Engineer: One phenylalanine in bacterial serine acetyltransferase offers a binder both a ring to lean on and a backbone to hydrogen-bond with. It belongs to a largely hydrophobic helical site, the target of a 64-residue minibinder.

The target sequence is: MKKSIKSSFIYSFFKLSNYFATNNNKILRIFGIPIRILYKLIIEFIMSVEIPDKLKVGKNFNIYHGIGIVINANCIIGDNVSIRQNTTLGSKYDGGPCPKIGNNVDIGCNTVIIGDISIGDNVIIGAGSVVTKSFPDNCIIAGNPTRIIKELN

The starting binder is: DEYSSSAEYIAQIFDALAKLIENPKNPVKVLVQVLKLYRALAEGMDPEALRKILEEIERILEEQ

Modelled complex:
């Protein structure tokens, strides 16, 4: 299914701002400051999509709807991850460790993933889940508390 | 089409720039286009200036 125009704009603005924010070249980081300011104002303040542009994320990060997403900058996200509205990725407490999300992970809306945990590759997370422990590769998980619903082959 | 507001052109420019940064051979071209965008924003977001930036980025993408 194709992304909406809004979702494509959020993704593209994120990628551009992230390119400058995470660049190892100091000149590029300084050159990009106006883009990063616009990203914070438009995406984070106005559109209420709190995806920090310093976030470490892989290729093909799919953002659906966007509103109410809150991600801590210390999260690490792999390739081909989908995320939906009203979803939180963060720590349990200020300054605490944040989740690491693997590759090919589909995160349902209204989901909370918090703590020093890892989500493996090829995982589907059901909408409304509260994920506070680690889960292996190749499963469908859901619930509060979250459990494995089905193992994938 | 030609009546697209400055906001619509800006959104399209970001989309085109996102594609441009995915090519490892384009850092100088990215900087030039971003600089043109900064100037256009500072000069009041004239739709014609934004349209020219978008067309130039699209031409660069077609050449790759």
């Amino acid at each position: 299914m194709k992304k909406s125009i809004k979702s494509s704009f959020i993704y593209s603005f994120f990628k551009l701002s992230n390119y400058f924010a995470t660049n190892n070249n100091k000149i590029l980081r300084i050159f990009g400051i106006p883009i990063r300011i616009l990203y914070k104002l438009i995406i984070e303040f106005i559109m209420s999509v709190e995806i920090p542009d310093k976030l470490k994320v892989g290729k093909n990060f799919n953002i659906y709807h966007g509103i109410g997403i809150v991600i801590n900058a210390n999260c690490i996200i792999g390739d081909n991850v989908s995320i939906r509205q009203n979803t939180t990725l963060g720590s349990k407490y200020d300054g605490g460790p944040c989740p690491k999300i693997g590759n090919n992970v589909d995160i349902g809306c209204n989901t909370v993933i918090i703590g020093d945990i890892s989500i493996g590759d090829n995982v589907i997370i059901g909408a409304g889940s509260v994920v506070t422990k680690s889960f292996p590769d190749n499963c469908i998980i859901a619930g509060n508390p979250t459990r494995i619903i089905k193992e994938l082959n | 089409d030609e009546y697209s507001s400055s906001a619509e052109y800006i959104a399209q420019i970001f989309d085109a720039l996102a594609k441009l940064i995915e090519n490892p051979k384009n850092p100088v071209k990215v900087l030039v286009q971003v600089l043109k965008l900064y100037r256009a924003l500072a000069e009041g977001m004239d739709p014609e200036a934004l349209r020219k930036i978008l067309e130039e980025i699209e031409r660069i993408l077609e050449e790759q």

How do they meet?

Analyst: Every structure and outcome here is computed, with nothing measured in an experiment. On binder helix 1, Ala11, Phe14, Leu17, Ala18 and Ile21 cover the target's stretch from Phe9 to Tyr19, while Asp15 hydrogen-bonds to target Ser12. On helix 2, Leu31, Val34 and Tyr38 gather around that phenylalanine, target Phe31.

Engineer: Do D15L, V34I and L35E make this a weaker binder?

Analyst: Yes, it is predicted to be far weaker. Leucine cannot keep the hydrogen bond to target Ser12, isoleucine adds bulk by target Phe20, and glutamate brings charge near target Phe31. Any could hurt, but the variant has no reliable placement to inspect.

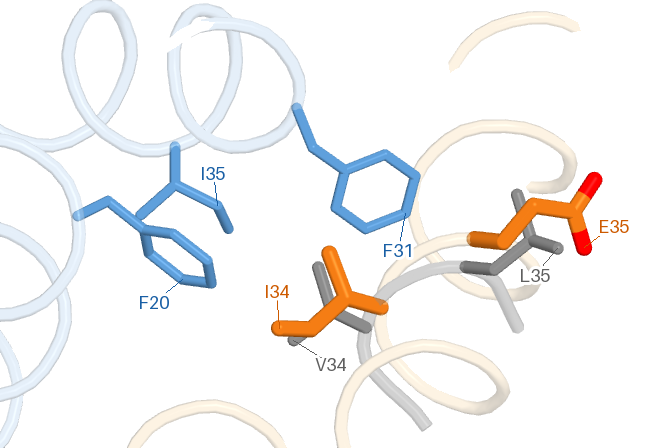
V34I and L35E, with old side chains in gray, new ones in orange, and target Phe20, Phe31 and Ile35 in blue. Here and below, any dashes link polar atoms that lie close in one sampled model; the text goes by what most predictions agree on, which may be fewer bonds.

Engineer: In what direction, if any, would A11T, V30M and Y38W move binding?

Analyst: Sharply downward, in the prediction. Originally, binder Ala11 touches target Phe9, Val30 grazes target Phe20, and Tyr38 hydrogen-bonds to the backbone of target Phe31. Tryptophan lacks that hydroxyl, but the new contacts are uncertain and no substitution can be singled out.

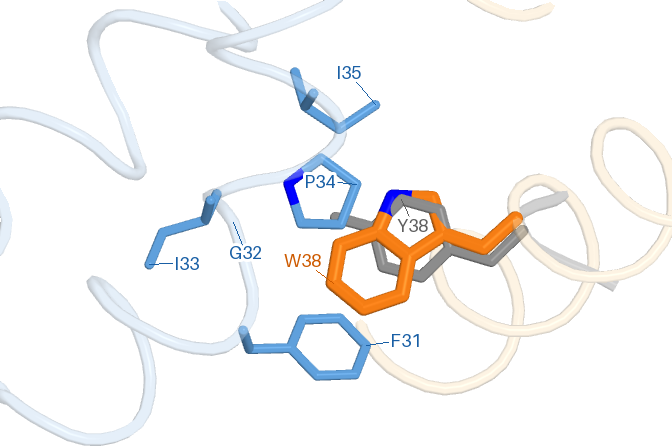
Y38W overlaid on the earlier pose, beside target Phe31, Pro34 and Ile35.

Engineer: How do F14Y, D15L and Y38M affect the thermodynamic favourability of binding?

Analyst: Computed favourability falls steeply, and no clear binding arrangement emerges. The binder gives up its hydrogen-bonding groups at 15 and 38 and adds a hydroxyl among target Phe9, Phe13 and Leu16, plausibly a poor trade.

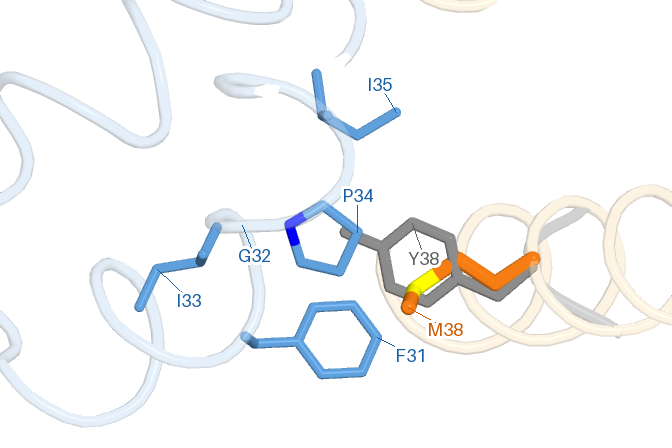
Y38M superimposed on the earlier pose, near target Phe31, Pro34 and Ile35.

Engineer: Does A18L alone weaken binding?

Analyst: Yes, modelled binding is weaker. Binder Ala18 rests against target Ser12. The leucine variant cannot be placed with confidence, but I infer that the helices approach too closely there for a large side chain.

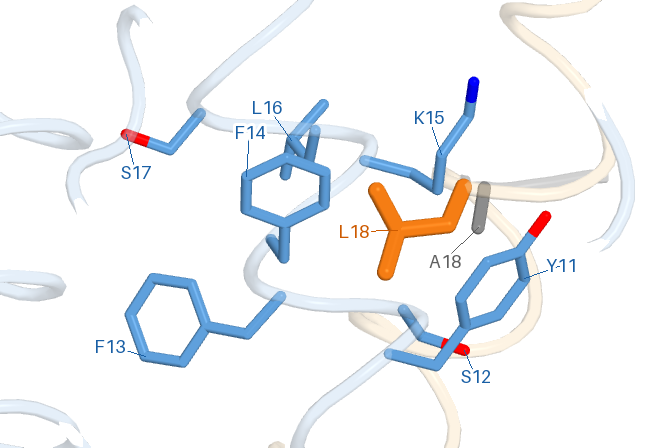
A18L laid onto the earlier pose, facing target Ser12, Lys15 and Leu16.

Engineer: Which way would D15E, I21P and V34T move binding?

Analyst: Downward, by prediction, with the geometry unresolved. Binder Ile21 lies against target Lys15, Leu16 and Tyr19, and proline could disturb both that packing and helix 1. The changes facing target Ser12 and Phe20 come with it, so the cause stays open.

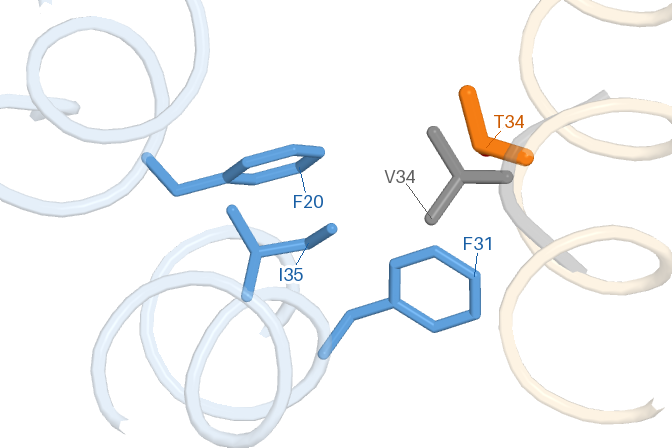
V34T on the earlier pose, with target Phe20, Phe31 and Ile35.

Engineer: What does A11V do to the favourability of binding?

Analyst: It goes up greatly in the prediction, and this variant becomes the current lead. Like alanine, valine contacts target Phe9, and its extra methyl groups probably cover the ring better. The gain comes even though binder Val34 loses touch with target Phe31.

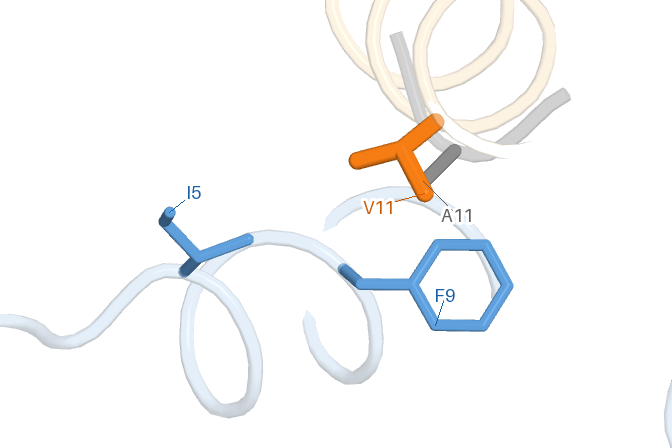
A11V beside target Ile5 and Phe9.

Engineer: Do F14M, L31F and L41I make that lead a weaker binder?

Analyst: Yes, much weaker, as modelled. Binder Met14 keeps target Phe13 and Leu16 but loses target Phe9 and Ile35, suggesting that the ring bridges the site better. Position 31 loses target Leu28, and position 41 its faint touch on target Leu38. The binder also shifts, and its Glu22 loses a salt bridge to target Lys15.

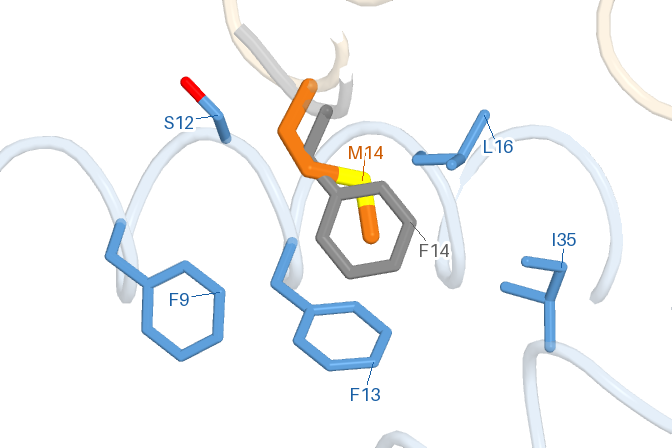
F14M among target Phe9, Phe13, Leu16 and Ile35.

Engineer: Where would D15E, I21V and P27A take binding?

Analyst: Far downward, the prediction says, leaving no dependable pose. They lengthen the acid near target Ser12, trim the side chain against target Tyr19, and replace a helix 2 proline that brushes target Tyr19 and Leu28. The contacts don't reveal which matters.

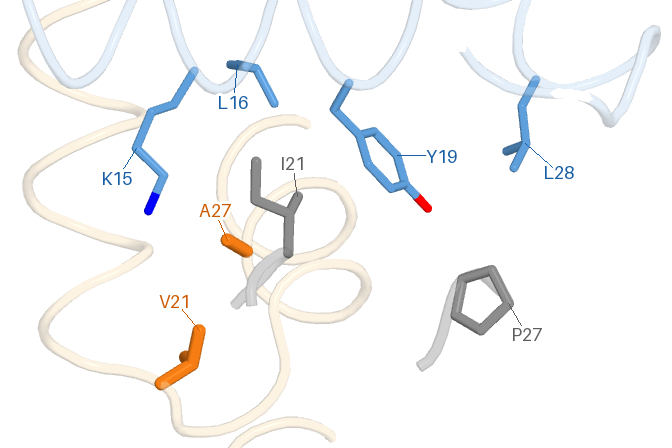
I21V and P27A overlaid on the earlier pose, with target Lys15, Leu16, Tyr19 and Leu28.

Engineer: How does favourability respond to F14L, V34E and Y38H?

Analyst: It is predicted to drop heavily. The binder loses its ring at 14, puts a charge where valine meets target Phe20, and shortens the residue bonded to the backbone of target Phe31 and Ile35. Each looks costly, though the resulting arrangement is uncertain.

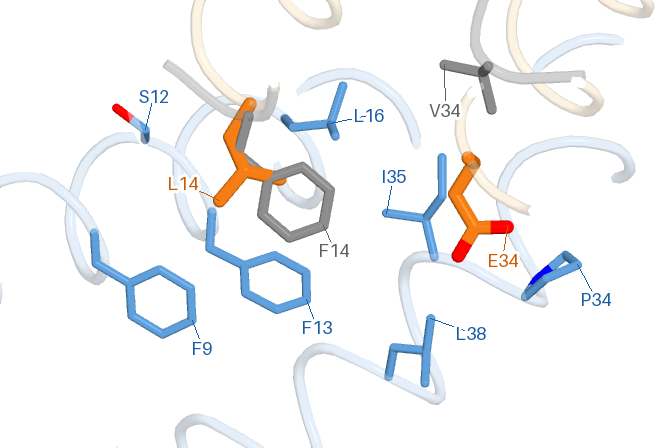
F14L and V34E with target Phe9, Phe13, Leu16 and Ile35.

Engineer: Is the binder weaker with V34P?

Analyst: Yes, far weaker by computation. Binder Val34 sits within helix 2, against target Phe20. Proline lacks the backbone hydrogen a helix needs and probably distorts this one, though no trustworthy pose confirms that.

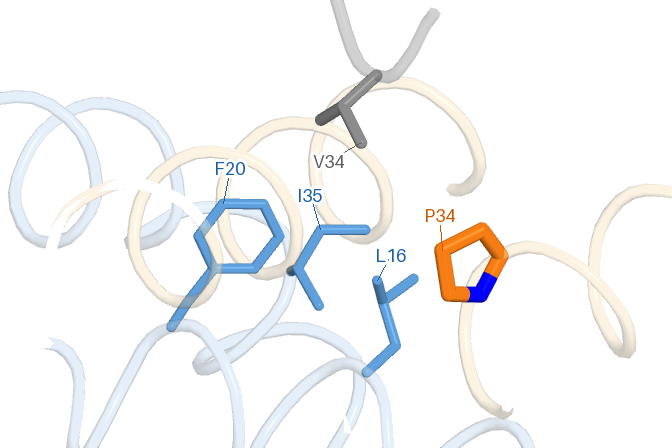
V34P superimposed on the earlier pose, near target Leu16, Phe20 and Ile35.

Engineer: In what direction does I21V by itself move binding?

Analyst: Upward, in the prediction, so it joins A11V in the current lead. Isoleucine touches target Lys15, Leu16 and Tyr19, whereas valine keeps only Tyr19. Lost contacts don't explain a gain, but perhaps the smaller residue lets the helix settle more comfortably.

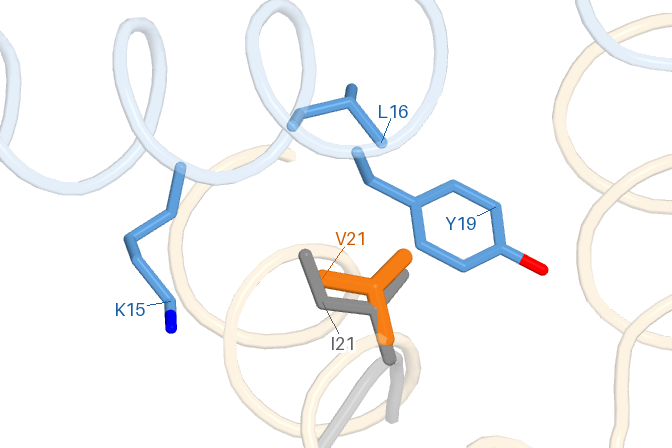
I21V facing target Lys15, Leu16 and Tyr19.

Engineer: How is favourability affected by L41Y?

Analyst: Modelled favourability goes down. Binder Leu41 grazes target Leu38, while tyrosine finds no lasting partner. Elsewhere, binder Glu22 gains a hydrogen bond to target Tyr11 and binder Val30 reaches target Tyr19, so the contacts don't readily explain the decline.

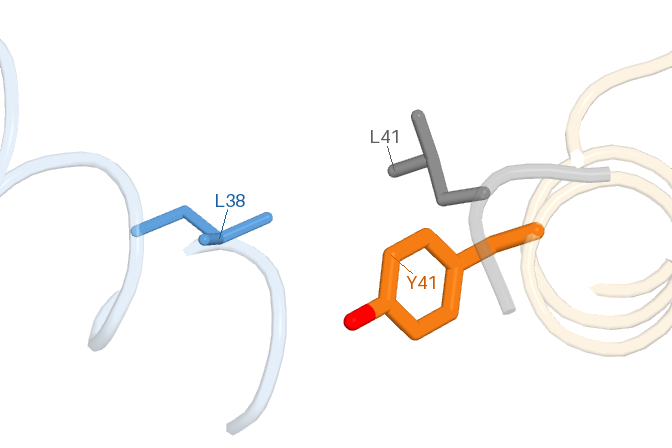
L41Y near target Leu38.

Engineer: Do D15E, L31V and L35Y weaken binding?

Analyst: No, they are predicted to strengthen it, and all three carry forward. Binder Glu15 hydrogen-bonds to target Ser8, whereas aspartate by now only skims target Ser12. Binder Val31 releases target Leu28, but it and Tyr35 stay against target Phe31, and binder Val34 gains target Ile35. Glutamate's reach may help, though credit belongs to the set.

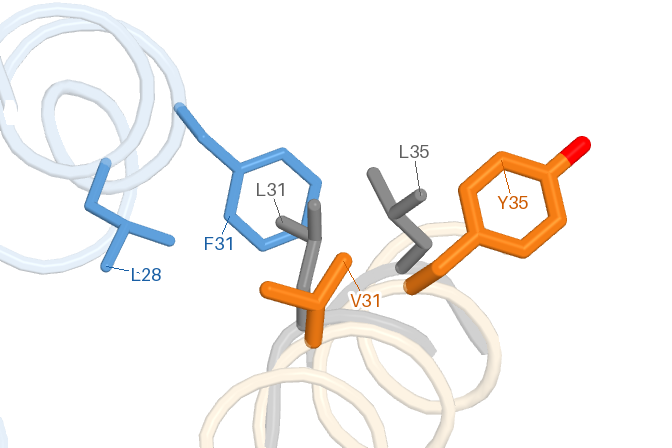
L31V and L35Y with target Leu28 and Phe31.

Engineer: Which way does V21F send binding?

Analyst: Steeply downward, as computed. Binder Val21 rests on target Tyr19, and phenylalanine yields no convincing placement. With valine also outperforming isoleucine, limited room is a reasonable inference.

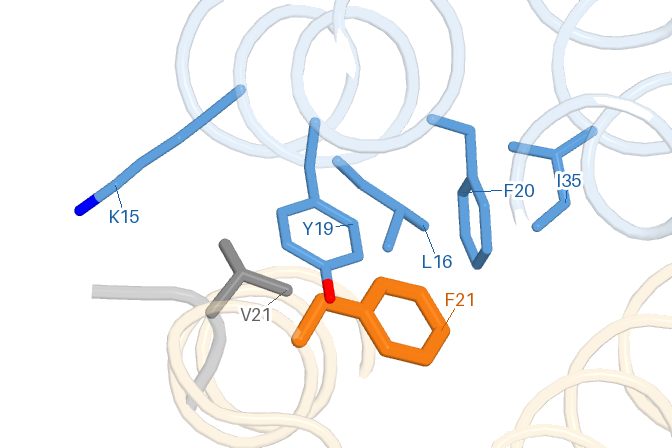
V21F beside target Lys15, Leu16, Tyr19 and Phe20.

Engineer: What happens to favourability with V11F, V21A and V34T?

Analyst: It falls a long way in the prediction. All three positions keep their partners: target Phe9 for 11, target Tyr19 for 21, and target Phe20, Phe31 and Ile35 for 34. Binder Glu15 loses its bond to target Ser8, which may explain only part of the fall.

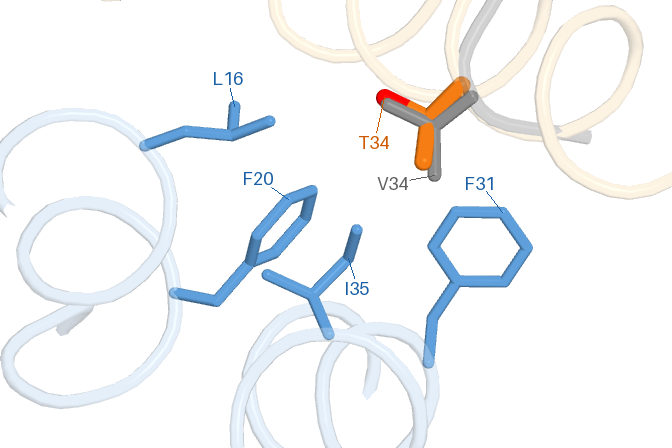
V34T among target Leu16, Phe20, Phe31 and Ile35.

Engineer: Do Q33Y, V34T and Y38L make a weaker binder?

Analyst: No, a stronger one is predicted, and it becomes the current lead. Position 33 has no stable target contact before or after. Binder Thr34 lets go of target Phe31, and binder Leu38 gives up tyrosine's backbone hydrogen bonds, touching only target Ile35. Meanwhile, binder Val11, Pro27 and Val30 gain target Ile5, Leu28 and Phe20, respectively. Better packing elsewhere may outweigh the lost bonds.

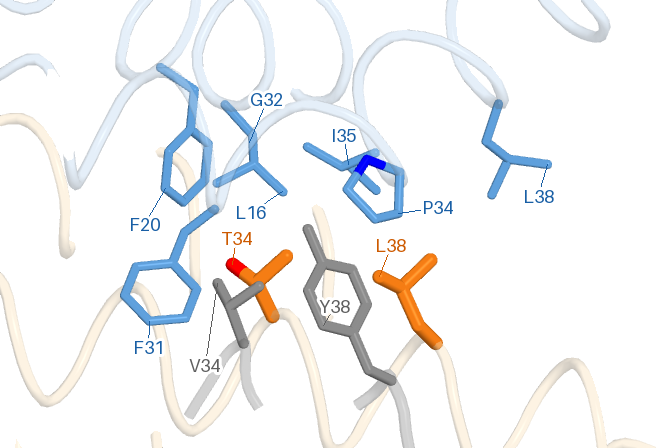
Y38L and V34T with target Phe20, Phe31, Pro34 and Ile35.

Engineer: In what direction would E15D, A18L and L38Y move binding?

Analyst: Strongly downward, as modelled, without a well-defined complex. The acid reaching target Ser8 shortens, tyrosine returns beside target Ile35, and leucine again faces target Ser12. Crowding at 18 would fit the earlier A18L result, but it isn't isolated here.

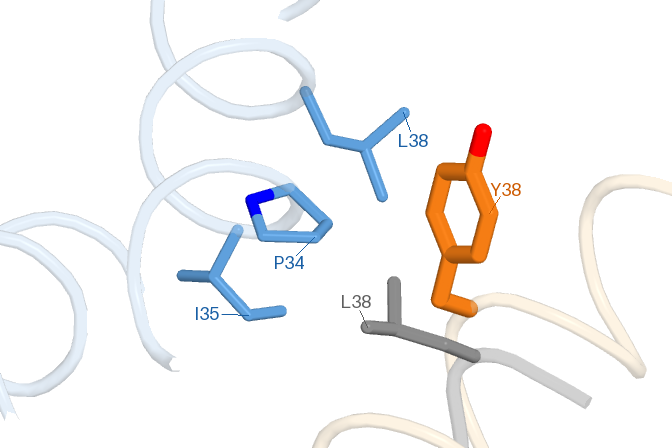
L38Y near target Pro34, Ile35 and Leu38.

Engineer: How do V21I, V31W and L41F affect favourability?

Analyst: It is expected to drop sharply. Binder Ile21 adds target Leu16 and binder Phe41 settles against target Leu38. However, position 31 loses target Phe20, and binder Tyr35 loses both its packing and its backbone hydrogen bond with target Phe31. The bulky tryptophan may displace its neighbour, although the other substitutions could contribute.

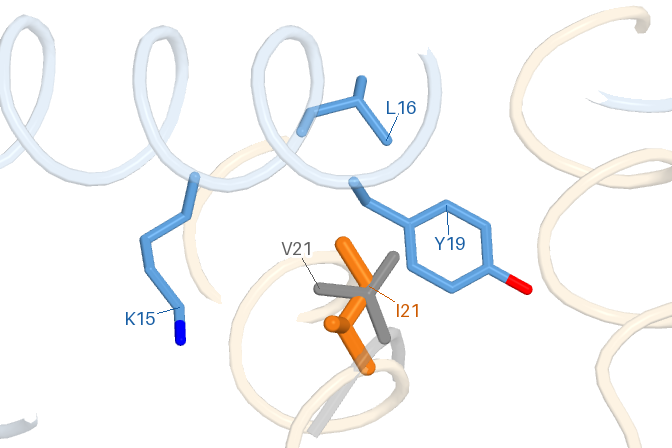
V21I against target Lys15, Leu16 and Tyr19.

Engineer: Which design comes out best overall?

Analyst: The one carrying A11V, D15E, I21V, L31V, Q33Y, V34T, L35Y and Y38L. It is predicted to bind far better than the start, with a confidently modelled interface.

Its sequence is: DEYSSSAEYIVQIFEALAKLVENPKNPVKVVVYTYKLLRALAEGMDPEALRKILEEIERILEEQ

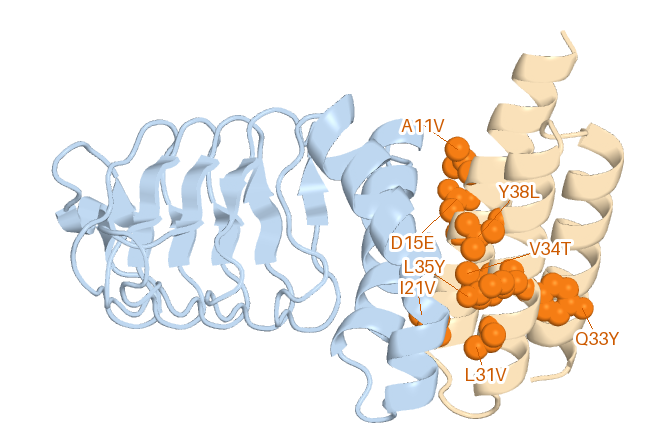
The final complex, with the target pale blue, the binder pale orange, and side chains that differ from the start as orange spheres.

Engineer: So what does this target want from a binder?

Analyst: The predictions favour mostly compact side chains against its aromatic surface. On helix 1, the clearest evidence supports valine at 11, against target Ile5 and Phe9, valine at 21, against target Tyr19, and alanine at 18, opposite target Ser12. Binder Phe14 spans target Phe9, Phe13, Leu16 and Ile35, with binder Leu17 alongside. The binder's Glu15 and Glu22 supply polar links to target Ser8 and Lys15.

On helix 2, the favoured arrangement has Pro27, Val30, Val31, Thr34 and Leu38 covering the target's Tyr19, Phe20, Leu28, Phe31 and Ile35. Binder Tyr35 both rests on target Phe31 and bonds to its backbone. These helix 2 substitutions arrive in groups, so their individual worth is less certain.

The predictions argue against leucine at binder position 18, phenylalanine at 21, proline at 34 and tyrosine at 41. More tentatively, they discourage replacing Phe14, putting large rings at 31, or placing acids at 34 or 35, where the binder faces the target's hydrophobic surface.